Interviewer: The target is a bacterial dinitrogenase iron-molybdenum cofactor biosynthesis domain-containing protein.

Target sequence: MKIAVPLFGDRVSPHFGASSRILVIEALEGRMIHRGILHTGRGDGWQLARHLAALEIDVLVCNGIQRKHKEWLRHRGIEVLDNRRGAAEDLVTAFIISGR

Starting nanobody, numbered sequentially along the chain: QVQLQESGGGLVQPGGSLRLSCAASGRIYSTDAMSWFRQAPGKEREFVATAYGSPILTFYADSVQGRFTVSRDNAKNTVYLQMNSLKPEDTAVYYCAIARNPARYTRPDYWGQGTQVTVSS

In silico complex, binder last:
């Protein structure tokens, strides 16, 4: 399972399409097996959405996201957990443990 | 068939810098992930960095974030690793690797032979 979190510093970015750094976590059987930071140029939310699909991201954890981007991602089988705030690491750890 | 040749390894003092290069032969696509891994003695091979796409996107392991920069010249089928602020913990054989599916950059399809990097006083 691959989880992506748009970053602002070490926290979830306020806006999906505005982030230039994305935390990417791969988890297997409730265990984090890979962690990395994707560096993107500043682009729009469509470019980021296409990158997430190409990387086979399963879950996006974010705060604000435009409906058009959220719907596009969900149509491609990406679960969108929006309106999430706080330290990105804490949110991913909680998700891996509880599935939420 | 793809073949990979790393170069640029060597001995360097802590705090120093090295630049690794990896030339790929064969058909290489911009969507292939060209990556660096490393293996220290007695440890498992670990991911360091990858570059793919157009425009190029980069990934880094946490341990090298801010110190290493991966880059790529698609016209030359070459990936580079600029290593700054080197620490003794960075001592390893560094491998170039290619994954045809960039989503599987942690499980490459092709491997190079490796180049030794030693960080020591």
């Amino acid at each position: 399972m691959k989880i992506a979190v748009p970053l602002f510093g070490d926290r979830v970015s306020p806006h999906f399409g505005a982030s230039s750094r994305i935390l990417v976590i791969e988890a297997l059987e409730g265990r984090m097996i890979h962690r990395g930071i994707l560096h993107t140029g500043r682009g729009d939310g469509w470019q980021l959405a296409r990158h997430l699909a190409a990387l086979e991201i399963d879950v996006l954890v974010c705060n604000g996201i435009q409906r058009k981007h959220k719907e596009w991602l969900r149509h491609r089988g990406i679960e969108v957990l929006d309106n999430r705030r706080g330290a990105a690491e804490d949110l991913v750890t909680a998700f891996i443990i509880s599935g939420r | 068939q793809v073949q990979l040749q790393e170069s640029g390894g060597g001995l360097v003092q802590p705090g120093g810098s090295l630049r690794l290069s990896c030339a790929a032969s064969g058909r290489i696509y911009s969507t292939d992930a060209m990556s660096w891994f490393r293996q220290a003695p007695g440890k498992e091979r670990e991911f360091v960095a990858t570059a793919y796409g157009s425009p190029i996107l980069t990934f880094y392991a946490d341990s090298v974030q801010g110190r290493f920069t991966v880059s790529r010249d698609n016209a030359k089928n070459t990936v580079y690793l600029q290593m700054n602020s080197l620490k003794p913990e960075d001592t390893a054989v560094y491998y170039c690797a290619i994954a045809r599916n960039p989503a599987r950059y942690t499980r490459p399809d092709y491997w190079g032979q490796g180049t030794q990097v030693t960080v020591s006083s």

Designer: All structures and binding outcomes here are predictions, with no affinity measurements behind them.

Interviewer: What does Ile56Asp in the nanobody's CDR2 do?

Designer: It is predicted to bind much more tightly, and becomes the parent. Ile56 has no lasting contact with the target, whereas Asp56 rests against Gly41 in a target loop. The nanobody's Asn101 loses its hydrogen bond to target Glu56. One inference is that a bulky, branched hydrophobic side chain fits poorly beside that loop.

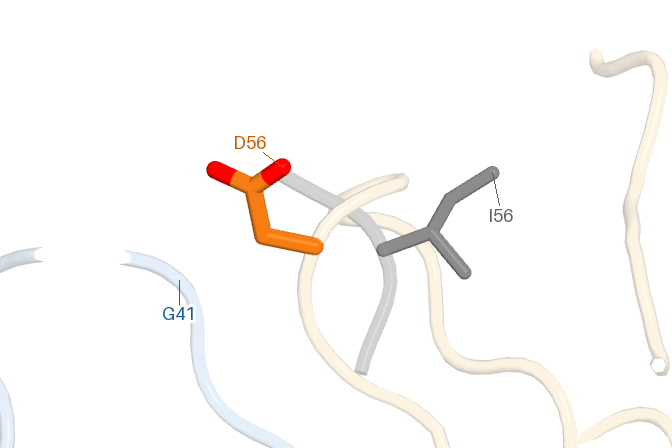
Ile56Asp beside target Gly41, with the old side chain gray, the new one orange and target residues blue. In every panel, a dashed line is a polar contact in that particular model; some don't hold up in repeat predictions, and the text doesn't count them.

Interviewer: And Thr58Tyr, further along CDR2?

Designer: Predicted affinity is lower, so Thr58 stays. Both residues pair their backbone with that of His39 in a target strand, which needs no particular side chain. Tyrosine also leans on His39, but the nanobody's Tyr52 loses target Leu55, so making room for the ring may disturb the loop.

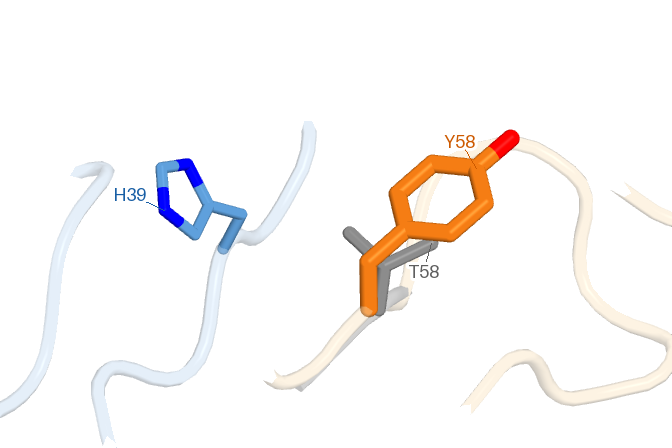
Thr58Tyr next to target His39.

Interviewer: What about Asp56Glu+Leu57Ala+Phe59Ser?

Designer: That is predicted to be severely damaging, and the mutant has no reliable placement on the target. In the parent, Leu57 lies against target Leu38, Thr40 and His51, while Phe59 covers Val24 and the strand from Gly36 to Leu38. Stripping away so much hydrophobic bulk is a plausible cause, though the substitutions are not separated.

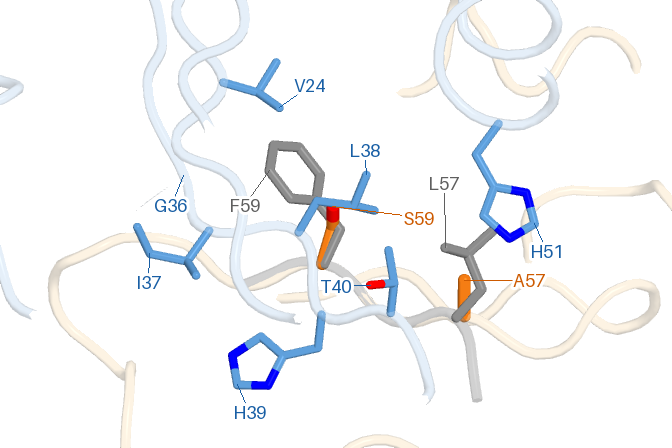
Leu57Ala and Phe59Ser laid onto the parent's pose, near target Val24, Leu38, Thr40 and His51.

Interviewer: How does Tyr52Phe+Ala103Trp fare, spanning CDR2 and CDR3?

Designer: The modelled interaction gets much weaker. Phe52 keeps tyrosine's contact with target Leu55. Ala103 nestles against target Leu55 and Glu56, with a backbone hydrogen bond to Lys2, whereas tryptophan touches Ala54 and Leu55 and gives up that bond. The nanobody's Tyr105 and Thr106 also leave target His34, suggesting that the large ring displaces CDR3.

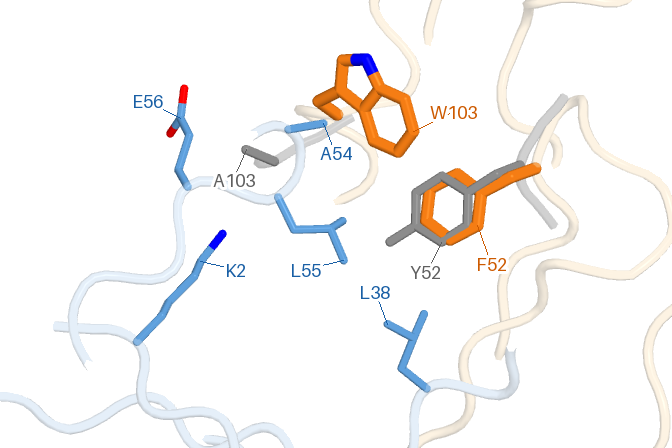
Tyr52Phe and Ala103Trp with target Lys2, Ala54, Leu55 and Glu56.

Interviewer: Next comes Tyr52Ser+Thr58Leu+Tyr105Met.

Designer: Predicted binding is sharply reduced, and no dependable complex emerges. The substitutions remove the ring against target Leu55, alter the residue paired with His39, and replace the tyrosine that touches and hydrogen-bonds to His34. I cannot tell which matters most.

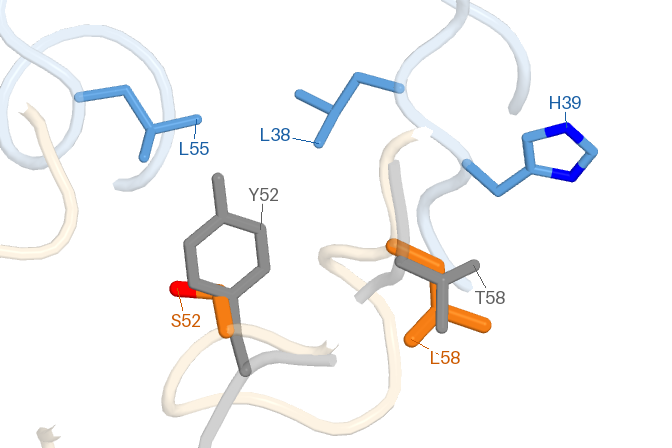
Tyr52Ser and Thr58Leu superimposed on the parent's pose, with target Leu38, His39 and Leu55.

Interviewer: What happens with Leu57Ser+Phe59Tyr?

Designer: It is predicted to bind more weakly. Ser57 still touches target Thr40 and hydrogen-bonds to His51, but no longer reaches Leu38. Tyr59 keeps phenylalanine's contacts and adds hydrogen bonds to target His34 and the Gly36 backbone. Meanwhile, nanobody Asp56 leaves target Gly41, and CDR3 loosens at His34. Polar groups must shed water to pair up, so the new bonds may not repay the lost hydrophobic contact.

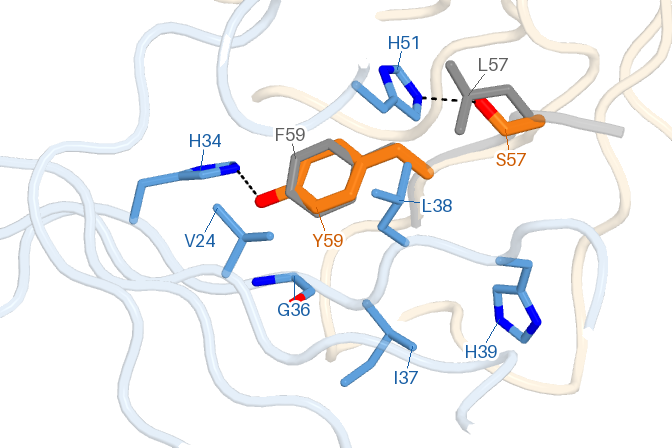
Leu57Ser and Phe59Tyr among target Val24, His34, Gly36, Leu38 and His51.

Interviewer: And removing a side chain with Asp56Gly?

Designer: Predicted binding is essentially unchanged, and the parent keeps Asp56. Glycine only grazes target His39, Thr40 and Gly41, where aspartate rests on Gly41. The earlier gain therefore probably owes more to losing isoleucine than to adding a negative charge.

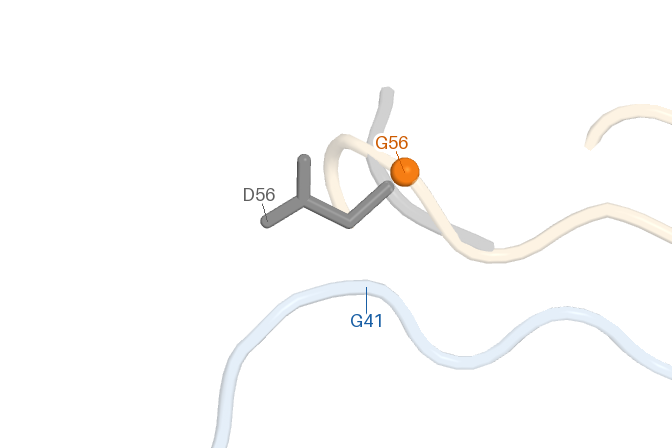
Asp56Gly beside target Gly41.

Interviewer: What does Leu57Asn do?

Designer: Predicted affinity is far lower. Asparagine touches and hydrogen-bonds to target His51, but abandons leucine's contacts with Leu38 and Thr40. Nanobody Phe59 and Gln65 also lose contacts along that target strand. Because the two side chains are similar in size, this single substitution suggests that hydrophobic character matters here.

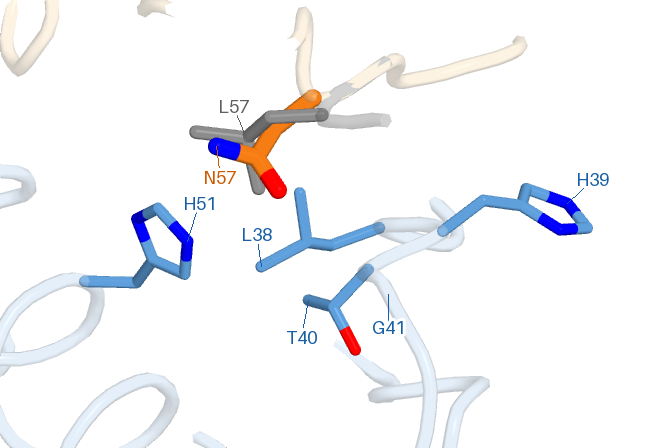
Leu57Asn with target Leu38, Thr40 and His51.

Interviewer: How about Tyr52Phe+Ser54Asp, both in CDR2?

Designer: The pair is predicted to be advantageous and gives us a new parent. Phe52 touches target Leu38 as well as Leu55, a setting that may suit a ring without a hydroxyl. Ser54 has no stable contact, and Asp54 merely brushes Gln47 and His51 on a target helix. Nanobody Tyr105 loses its hydrogen bond to target His34. Either substitution could supply the gain, but this makes tryptophan the likelier problem in Tyr52Phe+Ala103Trp.

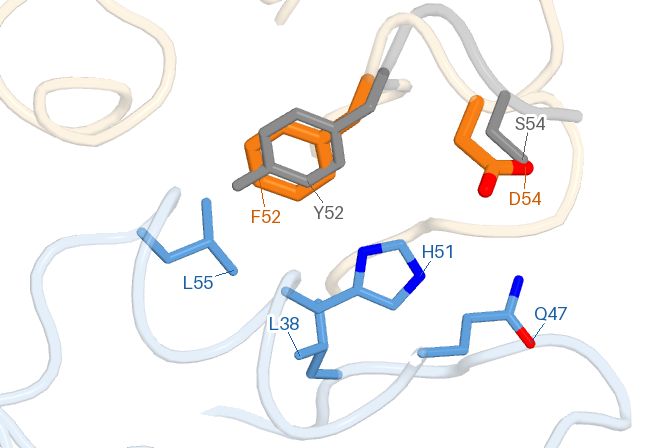
Tyr52Phe and Ser54Asp near target Leu38, Gln47, His51 and Leu55.

Interviewer: From that parent, what about Leu57Lys+Arg107Gly?

Designer: It is predicted to bind far more weakly, and the nanobody adopts a different orientation. Lys57 forms a salt bridge with target Asp90, away from leucine's site at Leu38, Thr40 and His51. Glycine at 107 in CDR3 gives up arginine's salt bridge to target Glu26 and only skims Gly30. Losing either anchor might explain the move.

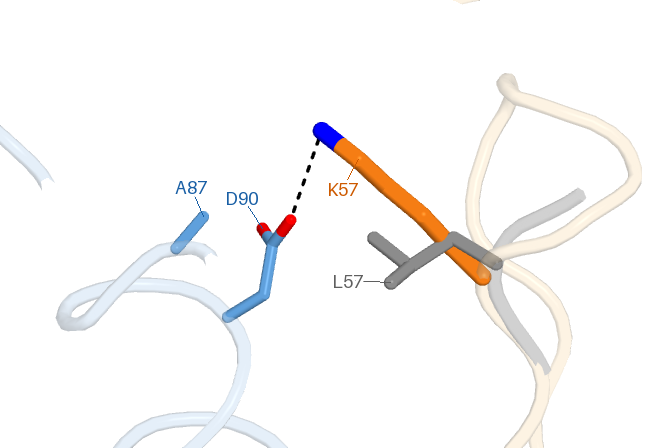
Leu57Lys near target Ala87 and Asp90, with the parent laid onto the new pose.

Interviewer: And Phe59Val+Tyr105Phe?

Designer: The modelled interaction gets weaker. Val59 retains target Gly36 and Leu38 but falls short of Val24, His34 and Ile37, and nanobody Phe52 slips off Leu38. Phe105 touches target His34 just as tyrosine does. The reduced coverage at 59 seems the likelier cause.

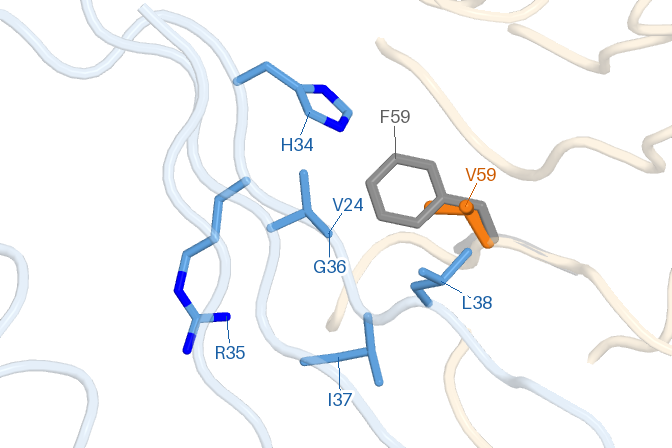
Phe59Val against target Val24, His34, Gly36, Ile37 and Leu38.

Interviewer: What does Ala103Met do in CDR3?

Designer: Predicted binding is greatly reduced. Methionine preserves alanine's backbone bond to target Lys2 and its contacts with Leu55 and Glu56, and even reaches Ala54. In the nanobody's CDR2, Asp54 gains a hydrogen bond to target His51 while Phe52 loses Leu38. These contacts do not explain so large a drop, though crowding at 103 would also fit the tryptophan mutant.

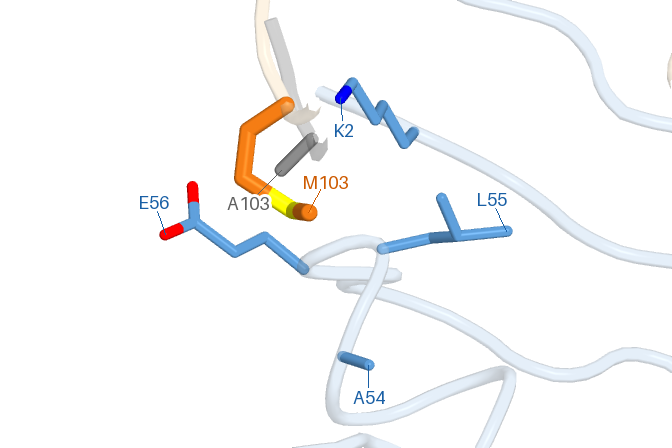
Ala103Met with target Lys2, Ala54, Leu55 and Glu56.

Interviewer: How does Phe59Leu+Tyr105Lys come out?

Designer: It is predicted to be highly damaging, leaving the binding position uncertain. Leucine replaces the flat ring spread across the target's Val24 and His34 region and the strand through Leu38. Lysine puts a charge where tyrosine meets His34. Either could be responsible.

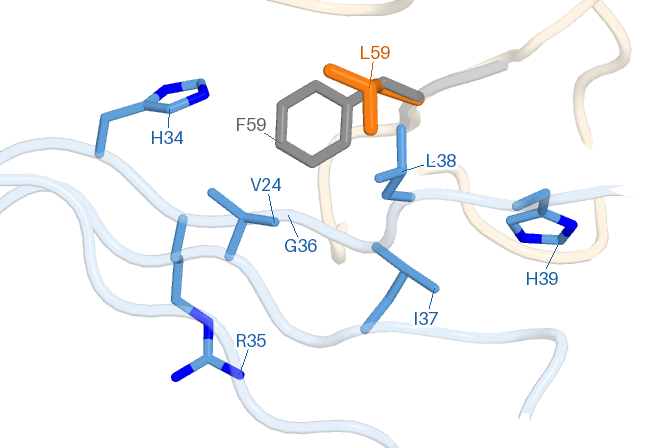
Phe59Leu overlaid on the parent's pose, with target Val24, His34, Gly36, Ile37 and Leu38.

Interviewer: What about Phe52Tyr+Asp54Tyr?

Designer: Predicted affinity is much lower. Tyr52 keeps target Leu55 but loses Leu38, and Tyr54 finds no consistent partner where aspartate skirts Gln47 and His51. Nanobody Phe59 also loses target His34. Since earlier parents carry Tyr52, the bulky ring at 54 may add a penalty of its own.

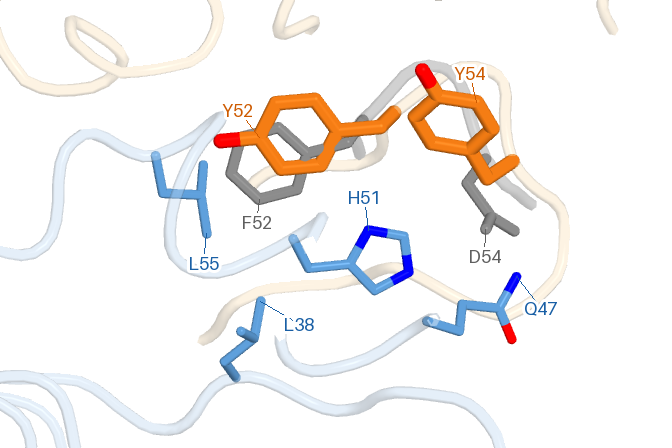
Phe52Tyr and Asp54Tyr near target Leu38, Gln47, His51 and Leu55.

Interviewer: And Ala99Ser+Arg104Asn+Tyr105Phe, all in CDR3?

Designer: Predicted binding is improved, so this mutant becomes the parent. Positions 99 and 104 make no sustained target contact before or after. Phe105 lacks tyrosine's contact with target His34, which nanobody Phe47 and Phe59 also leave, and nanobody Arg107 now sits near the similarly charged target Lys2. The contacts do not account for the gain. A change in the loop's shape or charge is possible, but no substitution can take individual credit.

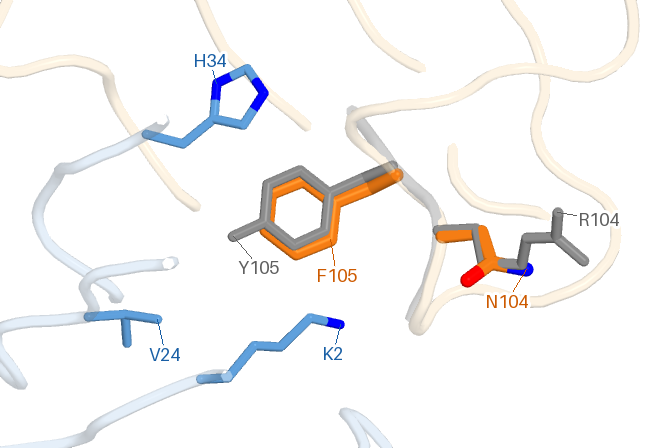
Arg104Asn and Tyr105Phe with target Lys2, Val24 and His34.

Interviewer: What does Asp56Glu+Ala103Val do to that parent?

Designer: It is predicted to bind more weakly. The nanobody's Glu56 still touches target Gly41 but loses the backbone hydrogen bond that Asp56 makes there in this parent. Val103 keeps alanine's contacts, while nanobody Asn101 loses its hydrogen bond to the target's Glu56. Both side chains grow, and either may strain the fit.

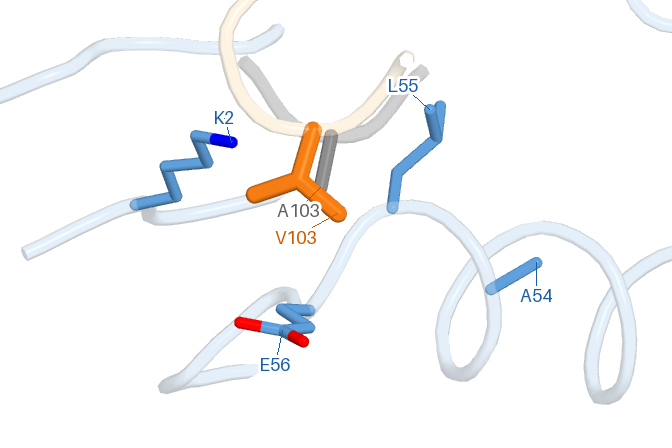
Ala103Val with target Lys2, Ala54, Leu55 and Glu56.

Interviewer: Which design is best overall?

Designer: The one carrying Tyr52Phe+Ser54Asp+Ile56Asp+Ala99Ser+Arg104Asn+Tyr105Phe. It is predicted to bind much more tightly than the starting nanobody, with a confidently modelled interface.

Its sequence is: QVQLQESGGGLVQPGGSLRLSCAASGRIYSTDAMSWFRQAPGKEREFVATAFGDPDLTFYADSVQGRFTVSRDNAKNTVYLQMNSLKPEDTAVYYCAISRNPANFTRPDYWGQGTQVTVSS

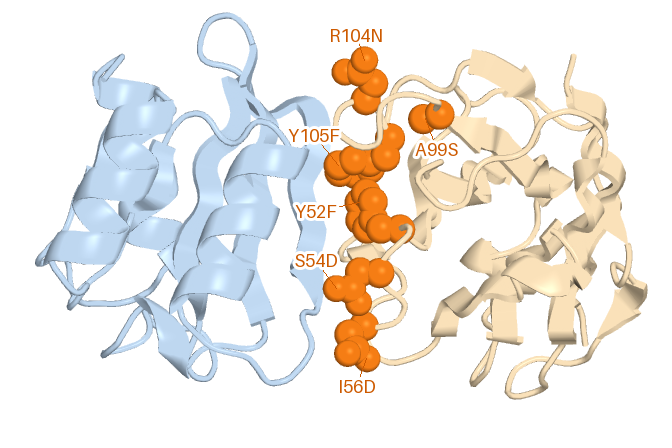
The whole final complex, with the target pale blue, the nanobody pale orange and side chains that differ from the start shown as orange spheres.

Interviewer: So what does this target want from a binder?

Designer: The predictions favor backbone pairing along the target's strand and adjoining loop, with nanobody Tyr60, Thr58 and Asp56 bonded to Ile37, His39 and Gly41, respectively. Beside that, they favor hydrophobic cover: Leu57 against target Leu38, Thr40 and His51, Phe59 over Val24 and Gly36 to Leu38, and a ring at 52 against Leu55. Small residues suit the binder's positions 56 and 103, with aspartate or glycine at the former and alanine at the latter, whose backbone bonds to target Lys2.

The best design also keeps salt bridges from its Asp62 to target Arg35 and its Arg107 to target Glu26, though neither is tested alone. Its Asn101 and Gln65 hydrogen-bond to target Glu56 and His39, while the contact between its residue 105 and target His34 appears dispensable.

The predictions argue against a polar residue at 57, tyrosine at 58 and added bulk at 103. Shrinking Phe59 also looks costly, though that is only seen alongside other substitutions. Extra hydrogen bonds do not appear to make up for lost hydrophobic fit.